Scientist: The target is NADH-quinone oxidoreductase subunit C from an Armatimonadota bacterium, possibly just one domain.

Target sequence: MDVSETQAEKCVAVEKVRECFPEYFRDASTFRGEQTLVIAREGLLPVLQLLRDDPHLRFDFLADLTAVDFLPREPRFDIVYHLKSLSRNVRLRVKVGVPEEDAVIESAVALWPGAEWLEREVFDLFGICFRNHPDLRRILLPDEWEGHPLRKDFPMGKVAVSFTKTRAL

Starting nanobody, numbered sequentially along the chain: QVQLVESGGGLVQAGGSLRLSCGASGTTFIPNNMGWYRQASGKQRELVASITSEGIISYADSVKGRFTISRDNAKNTVYLQMNSLKPEDTAVYYCKAVLFPRRDTNVYWGQGTQVTVSS

This is the structural model for those sequences.
């Protein structure tokens, strides 16, 4: 019973996105029971709203928001939203490609207030800007820090020199 | 059953303005998402603007600052105010509504209204 309902719920999320927003649908996959949905950046808010509010889906919890740098891939970055339906105990991963030359995506804070902190972390470490974020500023690194250390092309010598000078006390 | 009717299209000079309207009839549900899409001759249909029942708005980059989407949930109507129109805005504009009834999700499209912007 529960296994059957869980499998149907995973399929239902992908099918509803394909039905409602085929123009933003890019891919869907399952790996070790984890369902992943890939969408176009332009459809982020409409698709996430569907996932949160559709009465058969109800992904009401944003468990995590991360980014991955796939240099030299184009688009260079994935933004990864880890969603959970608390009432149904079902998870869904949503990935959105973001290009290096326009590293901007809409903020999800209007959908899940918990996105605020997570988006600042991604901005700080990757330099991906979140449009309409209420307070997009550095949270992990000092304000005077230059660059974004989780980018693959971040110069390690720059970081190492800075830490060496600090530790040469 | 559910029908979307667009109005407000027409011919306008570059730099001019138009206001599109789209009313949804045949339902008592407030659509969770309403939006405007456009299709120029020989091109694929693209998002122009969308708005949720809670007022969450998304715009295509090409229209930001020039177009404004709004909705009246009591009338199940969505509006697109188009200012500073350019010839590249010439297209058939389609209204889309996504309804989340408790058991099913339903997608509806209007028939489209032509917008032509002359040089």
């Amino acid at each position: 019973m529960d296994v059957s309902e869980t499998q149907a719920e995973k399929c239902v999320a992908v099918e509803k996105v394909r039905e409602c927003f085929p123009e933003y649908f890019r891919d869907a996959s399952t790996f070790r029971g984890e369902q992943t949905l890939v969408i176009a950046r332009e459809g982020l808010l409409p698709v996430l709203q569907l996932l949160r509010d559709d009465p058969h889906l109800r992904f009401d919890f944003l468990a995590d928001l991360t980014a991955v740098d796939f240099l030299p891939r184009e688009p260079r970055f994935d933004i990864v939203y880890h969603l959970k339906s608390l009432s149904r105990n079902v998870r869904l991963r949503v990935k959105v490609g973001v290009p290096e030359e326009d590293a901007v995506i809409e903020s999800a804070v209007a959908l899940w207030p918990g996105a605020e902190w997570l988006e600042r972390e991604v901005f700080d470490l990757f330099g991906i800007c979140f449009r309409n974020h209420p307070d997009l500023r550095r949270i992990l690194l000092p304000d005077e820090w230059e660059g974004h250390p989780l980018r693959k092309d971040f110069p390690m010598g720059k970081v190492a020199v800075s830490f060496t000078k600090t530790r040469a006390l | 059953q559910v029908q979307l009717v667009e109005s407000g299209g027409g011919l306008v000079q570059a730099g001019g303005s138009l206001r599109l309207s789209c009313g949804a009839s045949g339902t008592t549900f407030i659509p969770n998402n309403m939006g405007w899409y456009r299709q120029a001759s020989g091109k694929q249909r693209e998002l122009v603007a969308s708005i949720t029942s809670e007022g969450i708005i998304s715009y295509a980059d090409s229209v930001k600052g020039r177009f404004t989407i709004s909705r009246d949930n009591a009338k199940n109507t969505v509006y697109l105010q188009m200012n500073s129109l350019k010839p590249e805005d010439t297209a058939v504009y389609y209204c889309k509504a996504v309804l989340f009834p408790r058991r099913d999700t339903n997608v509806y499209w209007g028939q489209g209204t032509q917008v032509t912007v002359s040089s």

Colleague: All structures and effects here are computed, and none is measured experimentally.

Scientist: The first round puts phenylalanine in place of the nanobody's Ile56 and tryptophan in place of Thr105. Ile56, in CDR2, rests against target Ala110 and Leu111, while Thr105, in CDR3, grazes target Glu19. What happens?

Colleague: A large predicted loss. No reliable binding arrangement emerges, so neither larger side chain can be singled out.

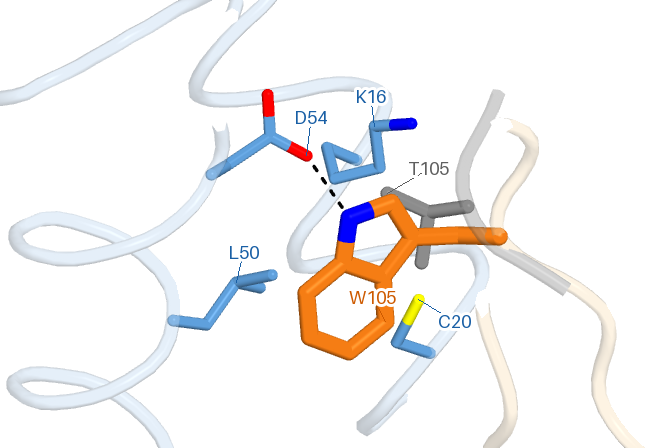
Tryptophan in place of Thr105 near target Lys16, Cys20, Leu50 and Asp54, with the old side chain gray, the new orange and target residues blue. Dashes in these pictures mark polar contacts in a single prediction; the text follows the consensus of the predictions, so the two can differ.

Scientist: What about tyrosine in place of Asn33 and leucine in place of Glu54? Asn33, in CDR1, brushes target Phe21 and Pro46. Glu54, in CDR2, forms a salt bridge with target Arg52 but lies near target Asp53.

Colleague: The pair is predicted to bind much more tightly and becomes the best design so far. Tyr33 packs against target Phe21 and Pro46, and Leu54 against target Gln49. Added nonpolar contact and relief from charge repulsion may outweigh losing salt bridges, both here and between nanobody Lys64 and target Glu106.

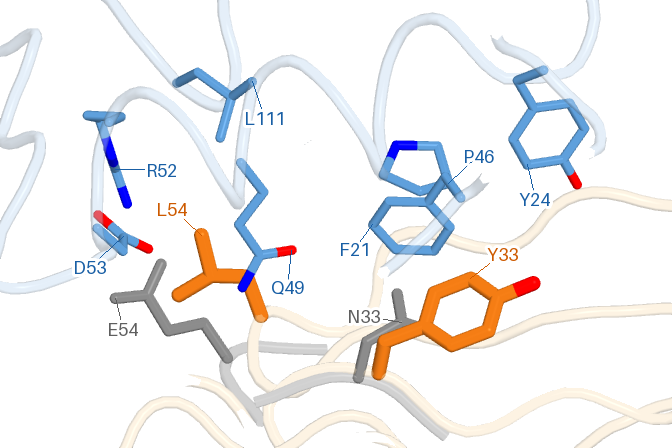
Tyrosine in place of Asn33 and leucine in place of Glu54, near target Phe21, Pro46, Gln49, Arg52 and Asp53.

Scientist: From there, take leucine in place of Tyr33 and serine in place of CDR3's Arg103, whose backbone hydrogen-bonds to target His56.

Colleague: That is predicted to be very damaging, with no dependable pose. Losing the ring against target Phe21 and Pro46 may contribute.

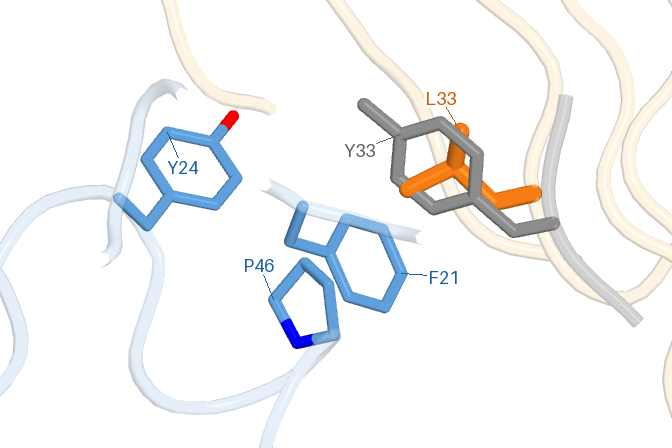
Leucine in place of Tyr33, near target Phe21, Tyr24 and Pro46.

Scientist: Suppose leucine in place of Tyr33 comes with valine in place of Phe100, the CDR3 residue lying against target Leu50, Asp53 and Asp54?

Colleague: Another large predicted loss. Leu33 still meets target Phe21 and Pro46, but Val100 contacts target Asp54 and Pro55, leaving Leu50 and Asp53. Valine is probably too short to cover that stretch.

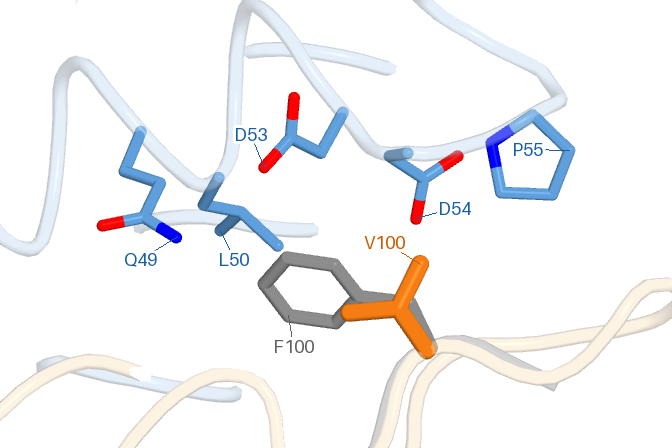
Valine in place of Phe100, near target Leu50, Asp53, Asp54 and Pro55.

Scientist: Next come aspartate in place of Asn32, tyrosine in place of Ser58, arginine in place of Pro101 and phenylalanine in place of Val107. The first three skim target Gln49, Glu42 and Pro55, respectively. Val107, in CDR3, sits against target Glu19 and Cys20.

Colleague: It is predicted to bind more weakly. Tyr58 packs on target Glu42 and Phe107 keeps valine's partners, but nanobody Val98 loses target Cys20, perhaps through crowding. Nanobody Asp104 pairs with target Lys16 while approaching the like-charged target Asp54.

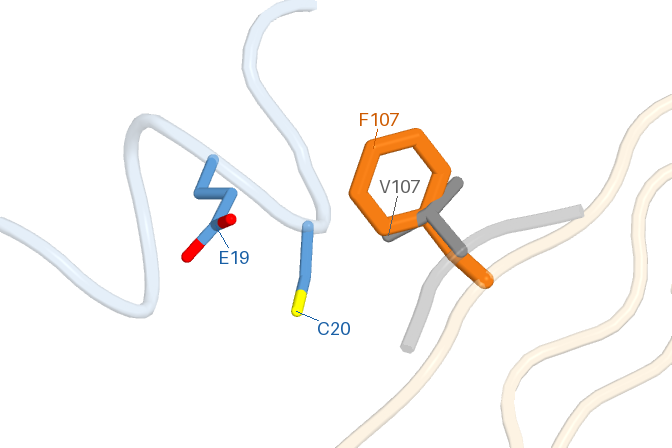
Phenylalanine in place of Val107, near target Glu19 and Cys20.

Scientist: And glycine in place of Tyr33, with threonine in place of Asp104, which lightly touches target Lys16 and His56?

Colleague: The predicted loss is large, and the pose uncertain. Glycine has no side chain to cover target Phe21 and Pro46, a plausible cause.

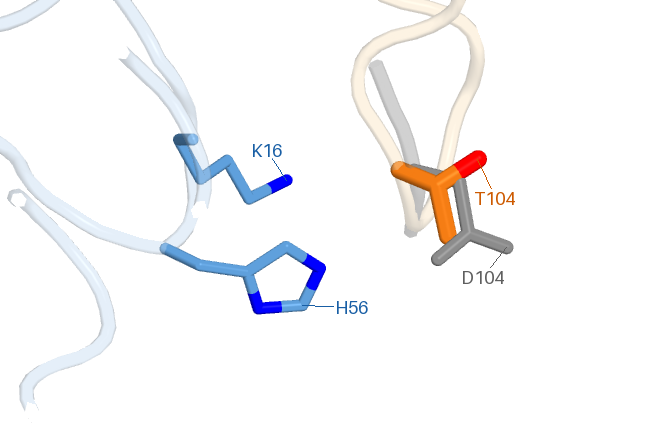
Threonine in place of Asp104, near target Lys16 and His56.

Scientist: How do serine in place of Leu54 and glutamate in place of Val107 fare? The old residues contact target Gln49 and the target's Glu19 and Cys20, respectively.

Colleague: They are predicted to be highly damaging, without a trustworthy pose. Both remove nonpolar surface, and the glutamate might be repelled by target Glu19.

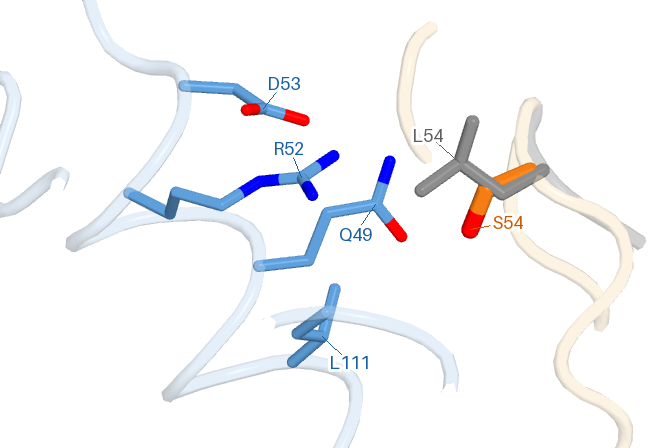
Serine in place of Leu54, overlaid on the earlier design's pose, near target Gln49, Arg52, Asp53 and Leu111.

Scientist: Consider phenylalanine in place of Tyr33, arginine in place of Ile56, and tryptophan in place of both Ser58 and Phe100. Ile56 now lies against target Leu45, Ala110 and Leu111; the others sit as before.

Colleague: Binding is predicted to be much weaker. Phe33 and Trp100 keep their predecessors' partners, and Trp58 rests on target Glu42. Arg56 gains a salt bridge to target Glu106 but abandons Ala110 and Leu111, suggesting that charge suits this hydrophobic patch poorly.

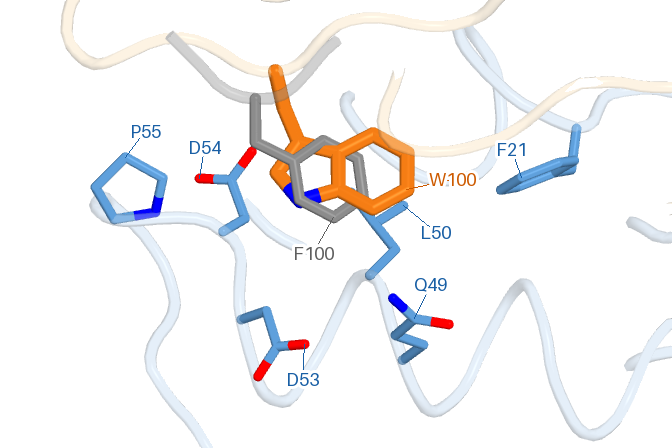
Tryptophan in place of Phe100, near target Phe21, Leu50, Asp53 and Asp54.

Scientist: Now phenylalanine in place of Tyr33 comes with histidine in place of Arg102, glutamine in place of Arg103 and glycine in place of Asp104. Those CDR3 residues lie around target Lys16, Pro55 and His56, with only Arg103's backbone hydrogen-bonded.

Colleague: The set is predicted to be tolerated, with no real gain, so it isn't kept. Phe33 retains target Phe21 and Pro46, suggesting the hydroxyl is dispensable. Position 103 loses its hydrogen bond, while nanobody Thr105 gains a backbone one to target Lys16.

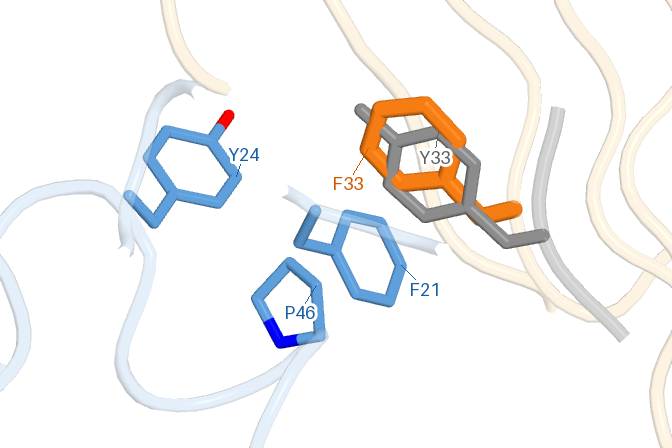
Phenylalanine in place of Tyr33, near target Phe21, Tyr24 and Pro46.

Scientist: What of asparagine in place of both Tyr33 and Ser53, proline in place of Phe100 and serine in place of Thr105? Besides the rings' usual contacts, Ser53 hydrogen-bonds to target Gln49, and Thr105 to target Lys16 and Asp54.

Colleague: A large predicted loss, with no credible pose. Removing both aromatic rings is a likely reason.

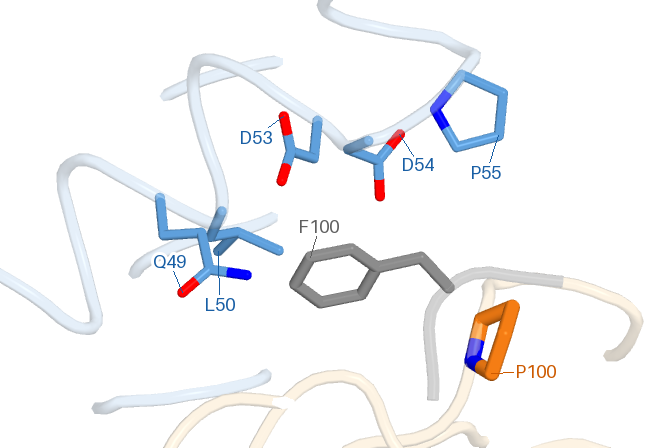
Proline in place of Phe100, near target Leu50, Asp53, Asp54 and Pro55.

Scientist: Take serine in place of both Phe29 and Pro101, glutamate in place of Tyr33 and isoleucine in place of Val98. Phe29 has no lasting target contact, Pro101 grazes target Pro55, and CDR3's Val98 sits on target Cys20 and Phe21.

Colleague: This is predicted to bind far more weakly. Ile98 keeps valine's partners, but Glu33 holds target Phe21 without Pro46. A carboxylate probably makes a poor cover for those rings.

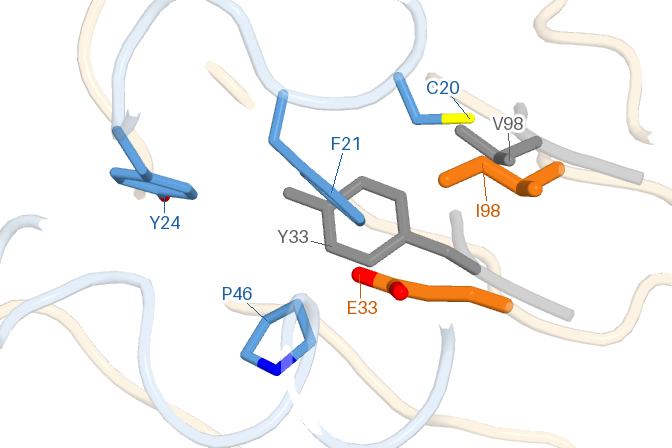
Glutamate in place of Tyr33 and isoleucine in place of Val98, near target Cys20, Phe21 and Pro46.

Scientist: Then valine in place of Tyr33, tryptophan in place of Thr52, leucine in place of Val98 and glutamate in place of Phe100? Thr52, in CDR2, hydrogen-bonds to target Gln49, and the rest contact the patches we've discussed.

Colleague: They are predicted to be very damaging, and the placement is unreliable. Both rings are gone again, and Glu100 could face repulsion from target Asp53 and Asp54.

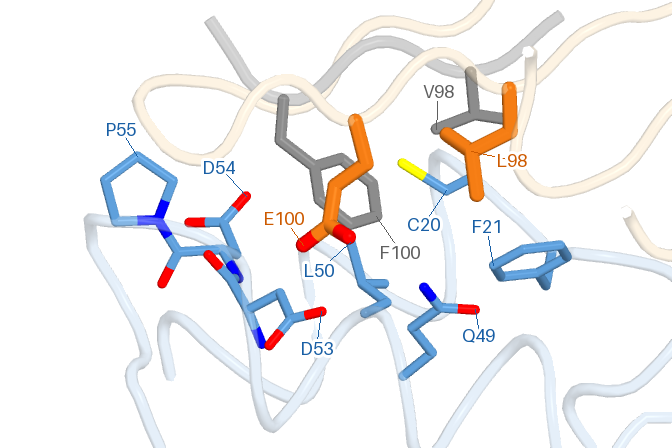
Glutamate in place of Phe100 and leucine in place of Val98, near target Cys20, Phe21, Leu50, Asp53 and Asp54.

Scientist: What about phenylalanine in place of Ile56, on target Leu45, Ala110 and Leu111, plus aspartate in place of Arg103, backbone-bonded to target His56?

Colleague: This is predicted to be advantageous and becomes the best design so far. Phe56 covers the same patch, perhaps more fully, while Asp103 makes no persistent contact. Neither earns sole credit, but the first round's loss now points toward Trp105.

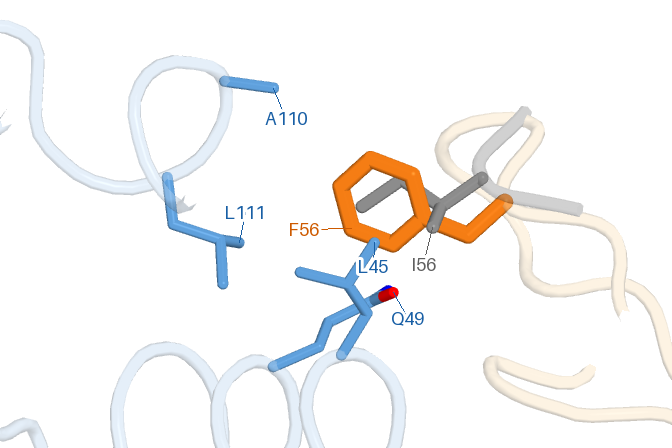
Phenylalanine in place of Ile56, near target Leu45, Ala110 and Leu111.

Scientist: On that design, how about leucine in place of Val98, on target Cys20 and Phe21, and glycine in place of Pro101, beside target Pro55?

Colleague: They are predicted to be tolerated, changing little, and aren't carried forward. Leu98 keeps the same partners, so a slightly larger aliphatic side chain seems to fit. Gly101 still only brushes target Pro55.

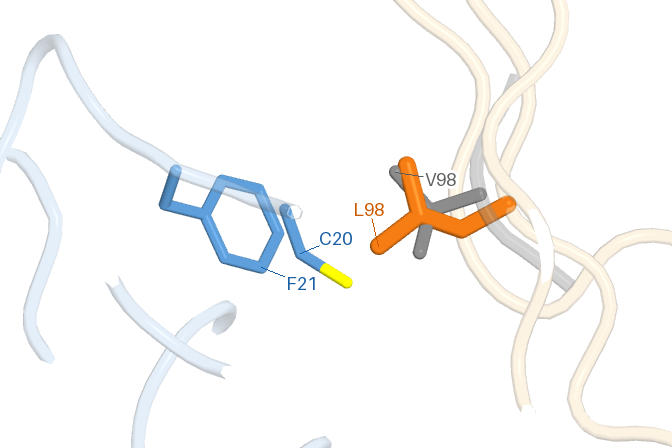
Leucine in place of Val98, near target Cys20 and Phe21.

Scientist: And histidine in place of Tyr33, with isoleucine in place of CDR3's Asn106, which rests on target Cys20?

Colleague: A large predicted loss. His33 keeps target Phe21 but loses Pro46, Ile106 makes no stable contact, and nanobody Val98 slips off target Phe21. A smaller, more polar ring may not suffice.

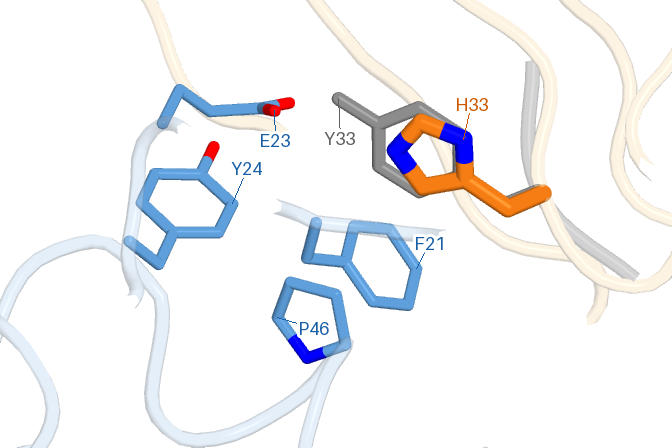
Histidine in place of Tyr33, near target Phe21, Glu23, Tyr24 and Pro46.

Scientist: Consider methionine in place of Val98 and alanine in place of Val107. Both valines contact target Cys20, and Val98 also meets Phe21.

Colleague: The pair is predicted to bind much more weakly, with no convincing pose. Branched side chains may fit this helix surface better than flexible methionine or small alanine.

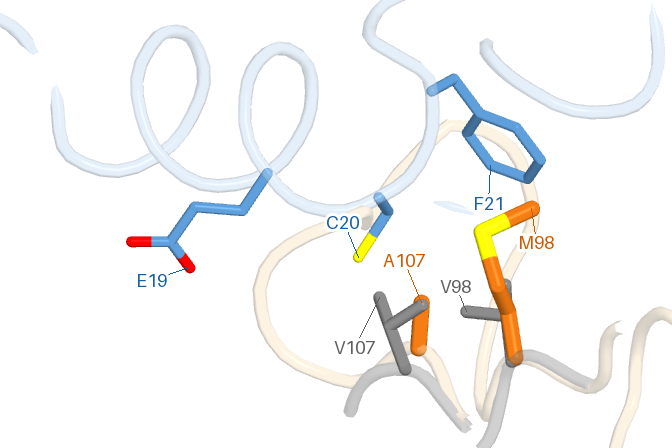
Methionine in place of Val98 and alanine in place of Val107, overlaid on the earlier design's pose, near target Glu19, Cys20 and Phe21.

Scientist: What about isoleucine in place of both Pro31 and Val107, valine in place of Ser58 and glycine in place of Pro101? Pro31 has no regular target contact, Ser58 and Pro101 skim target Glu42 and Pro55, and Val107 touches target Cys20.

Colleague: A predicted gain, making this the best design so far. Ile107 reaches target Glu19 as well as Cys20, Val58 touches only lightly, and Ile31 stays clear. Gly101's backbone hydrogen-bonds to target Asp54, while nanobody Arg102's backbone and Asn106 bond to target Lys16. Glycine may let CDR3 settle, though it brought no gain alongside Leu98.

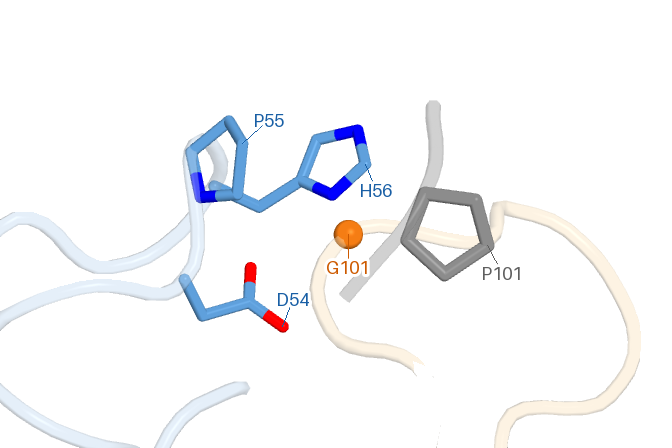
Glycine in place of Pro101, near target Asp54, Pro55 and His56.

Scientist: Now take glycine in place of Val58, glutamate in place of Gly101, lysine in place of Arg102 and glutamine in place of Asn106. Val58 grazes target Tyr24, Glu42 and Pro46, and the others hydrogen-bond to target Asp54, Lys16 and Glu19.

Colleague: That is predicted to be damaging. Gly58 and Gln106 lose steady contact, while Glu101 and Lys102 merely brush target Pro55. The vanished hydrogen bonds probably contribute.

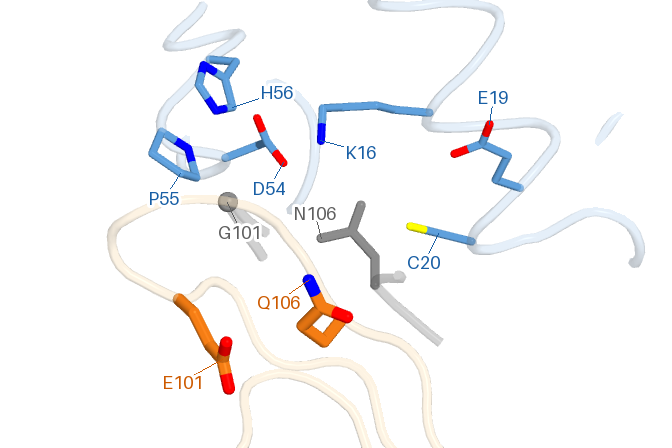
Glutamine in place of Asn106 and glutamate in place of Gly101, near target Lys16, Glu19, Cys20 and Asp54.

Scientist: Which design is best overall?

Colleague: The one carrying Ile31, Tyr33, Leu54, Phe56, Val58, Gly101, Asp103 and Ile107. Its interface is modelled confidently, and it is predicted to bind much more tightly than the start.

Final sequence: QVQLVESGGGLVQAGGSLRLSCGASGTTFIINYMGWYRQASGKQRELVASITSLGFIVYADSVKGRFTISRDNAKNTVYLQMNSLKPEDTAVYYCKAVLFGRDDTNIYWGQGTQVTVSS

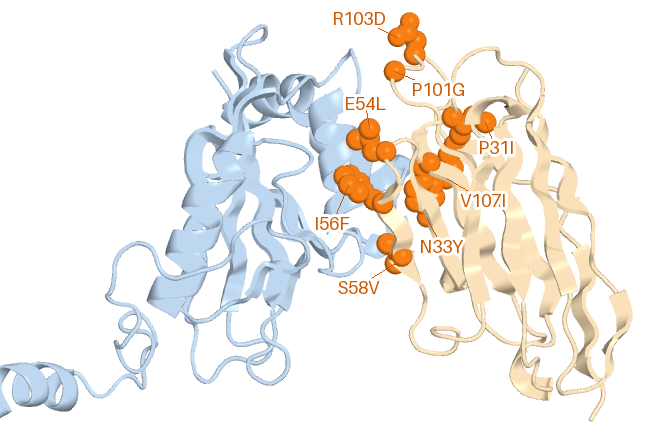
The whole final complex, with the target pale blue, the nanobody pale orange and side chains differing from the start as orange spheres.

Scientist: So what does this target want from a binder?

Colleague: The predictions favor nonpolar coverage: tyrosine or phenylalanine at nanobody position 33 over target Phe21 and Pro46, Phe56 on target Leu45, Ala110 and Leu111, and Phe100 across target Leu50, Asp53 and Asp54. Leu54 suits target Gln49, and branched aliphatic residues at 98 and 107 suit the helix around target Cys20.

Polar contacts complete the modelled interface. Nanobody Thr52 and Ser53 bond to target Gln49, framework Tyr37 and CDR3's Lys96 engage target Glu23, and Gly101, Arg102, Asp103 and Asn106 bond to target Asp54, Lys16, His56 and Glu19.

The predictions disfavor shrinking the rings at 33 and 100, placing charge on the hydrophobic patches and bringing acidic side chains near the target's own. Since the substitutions all came in groups, each individual preference remains an inference.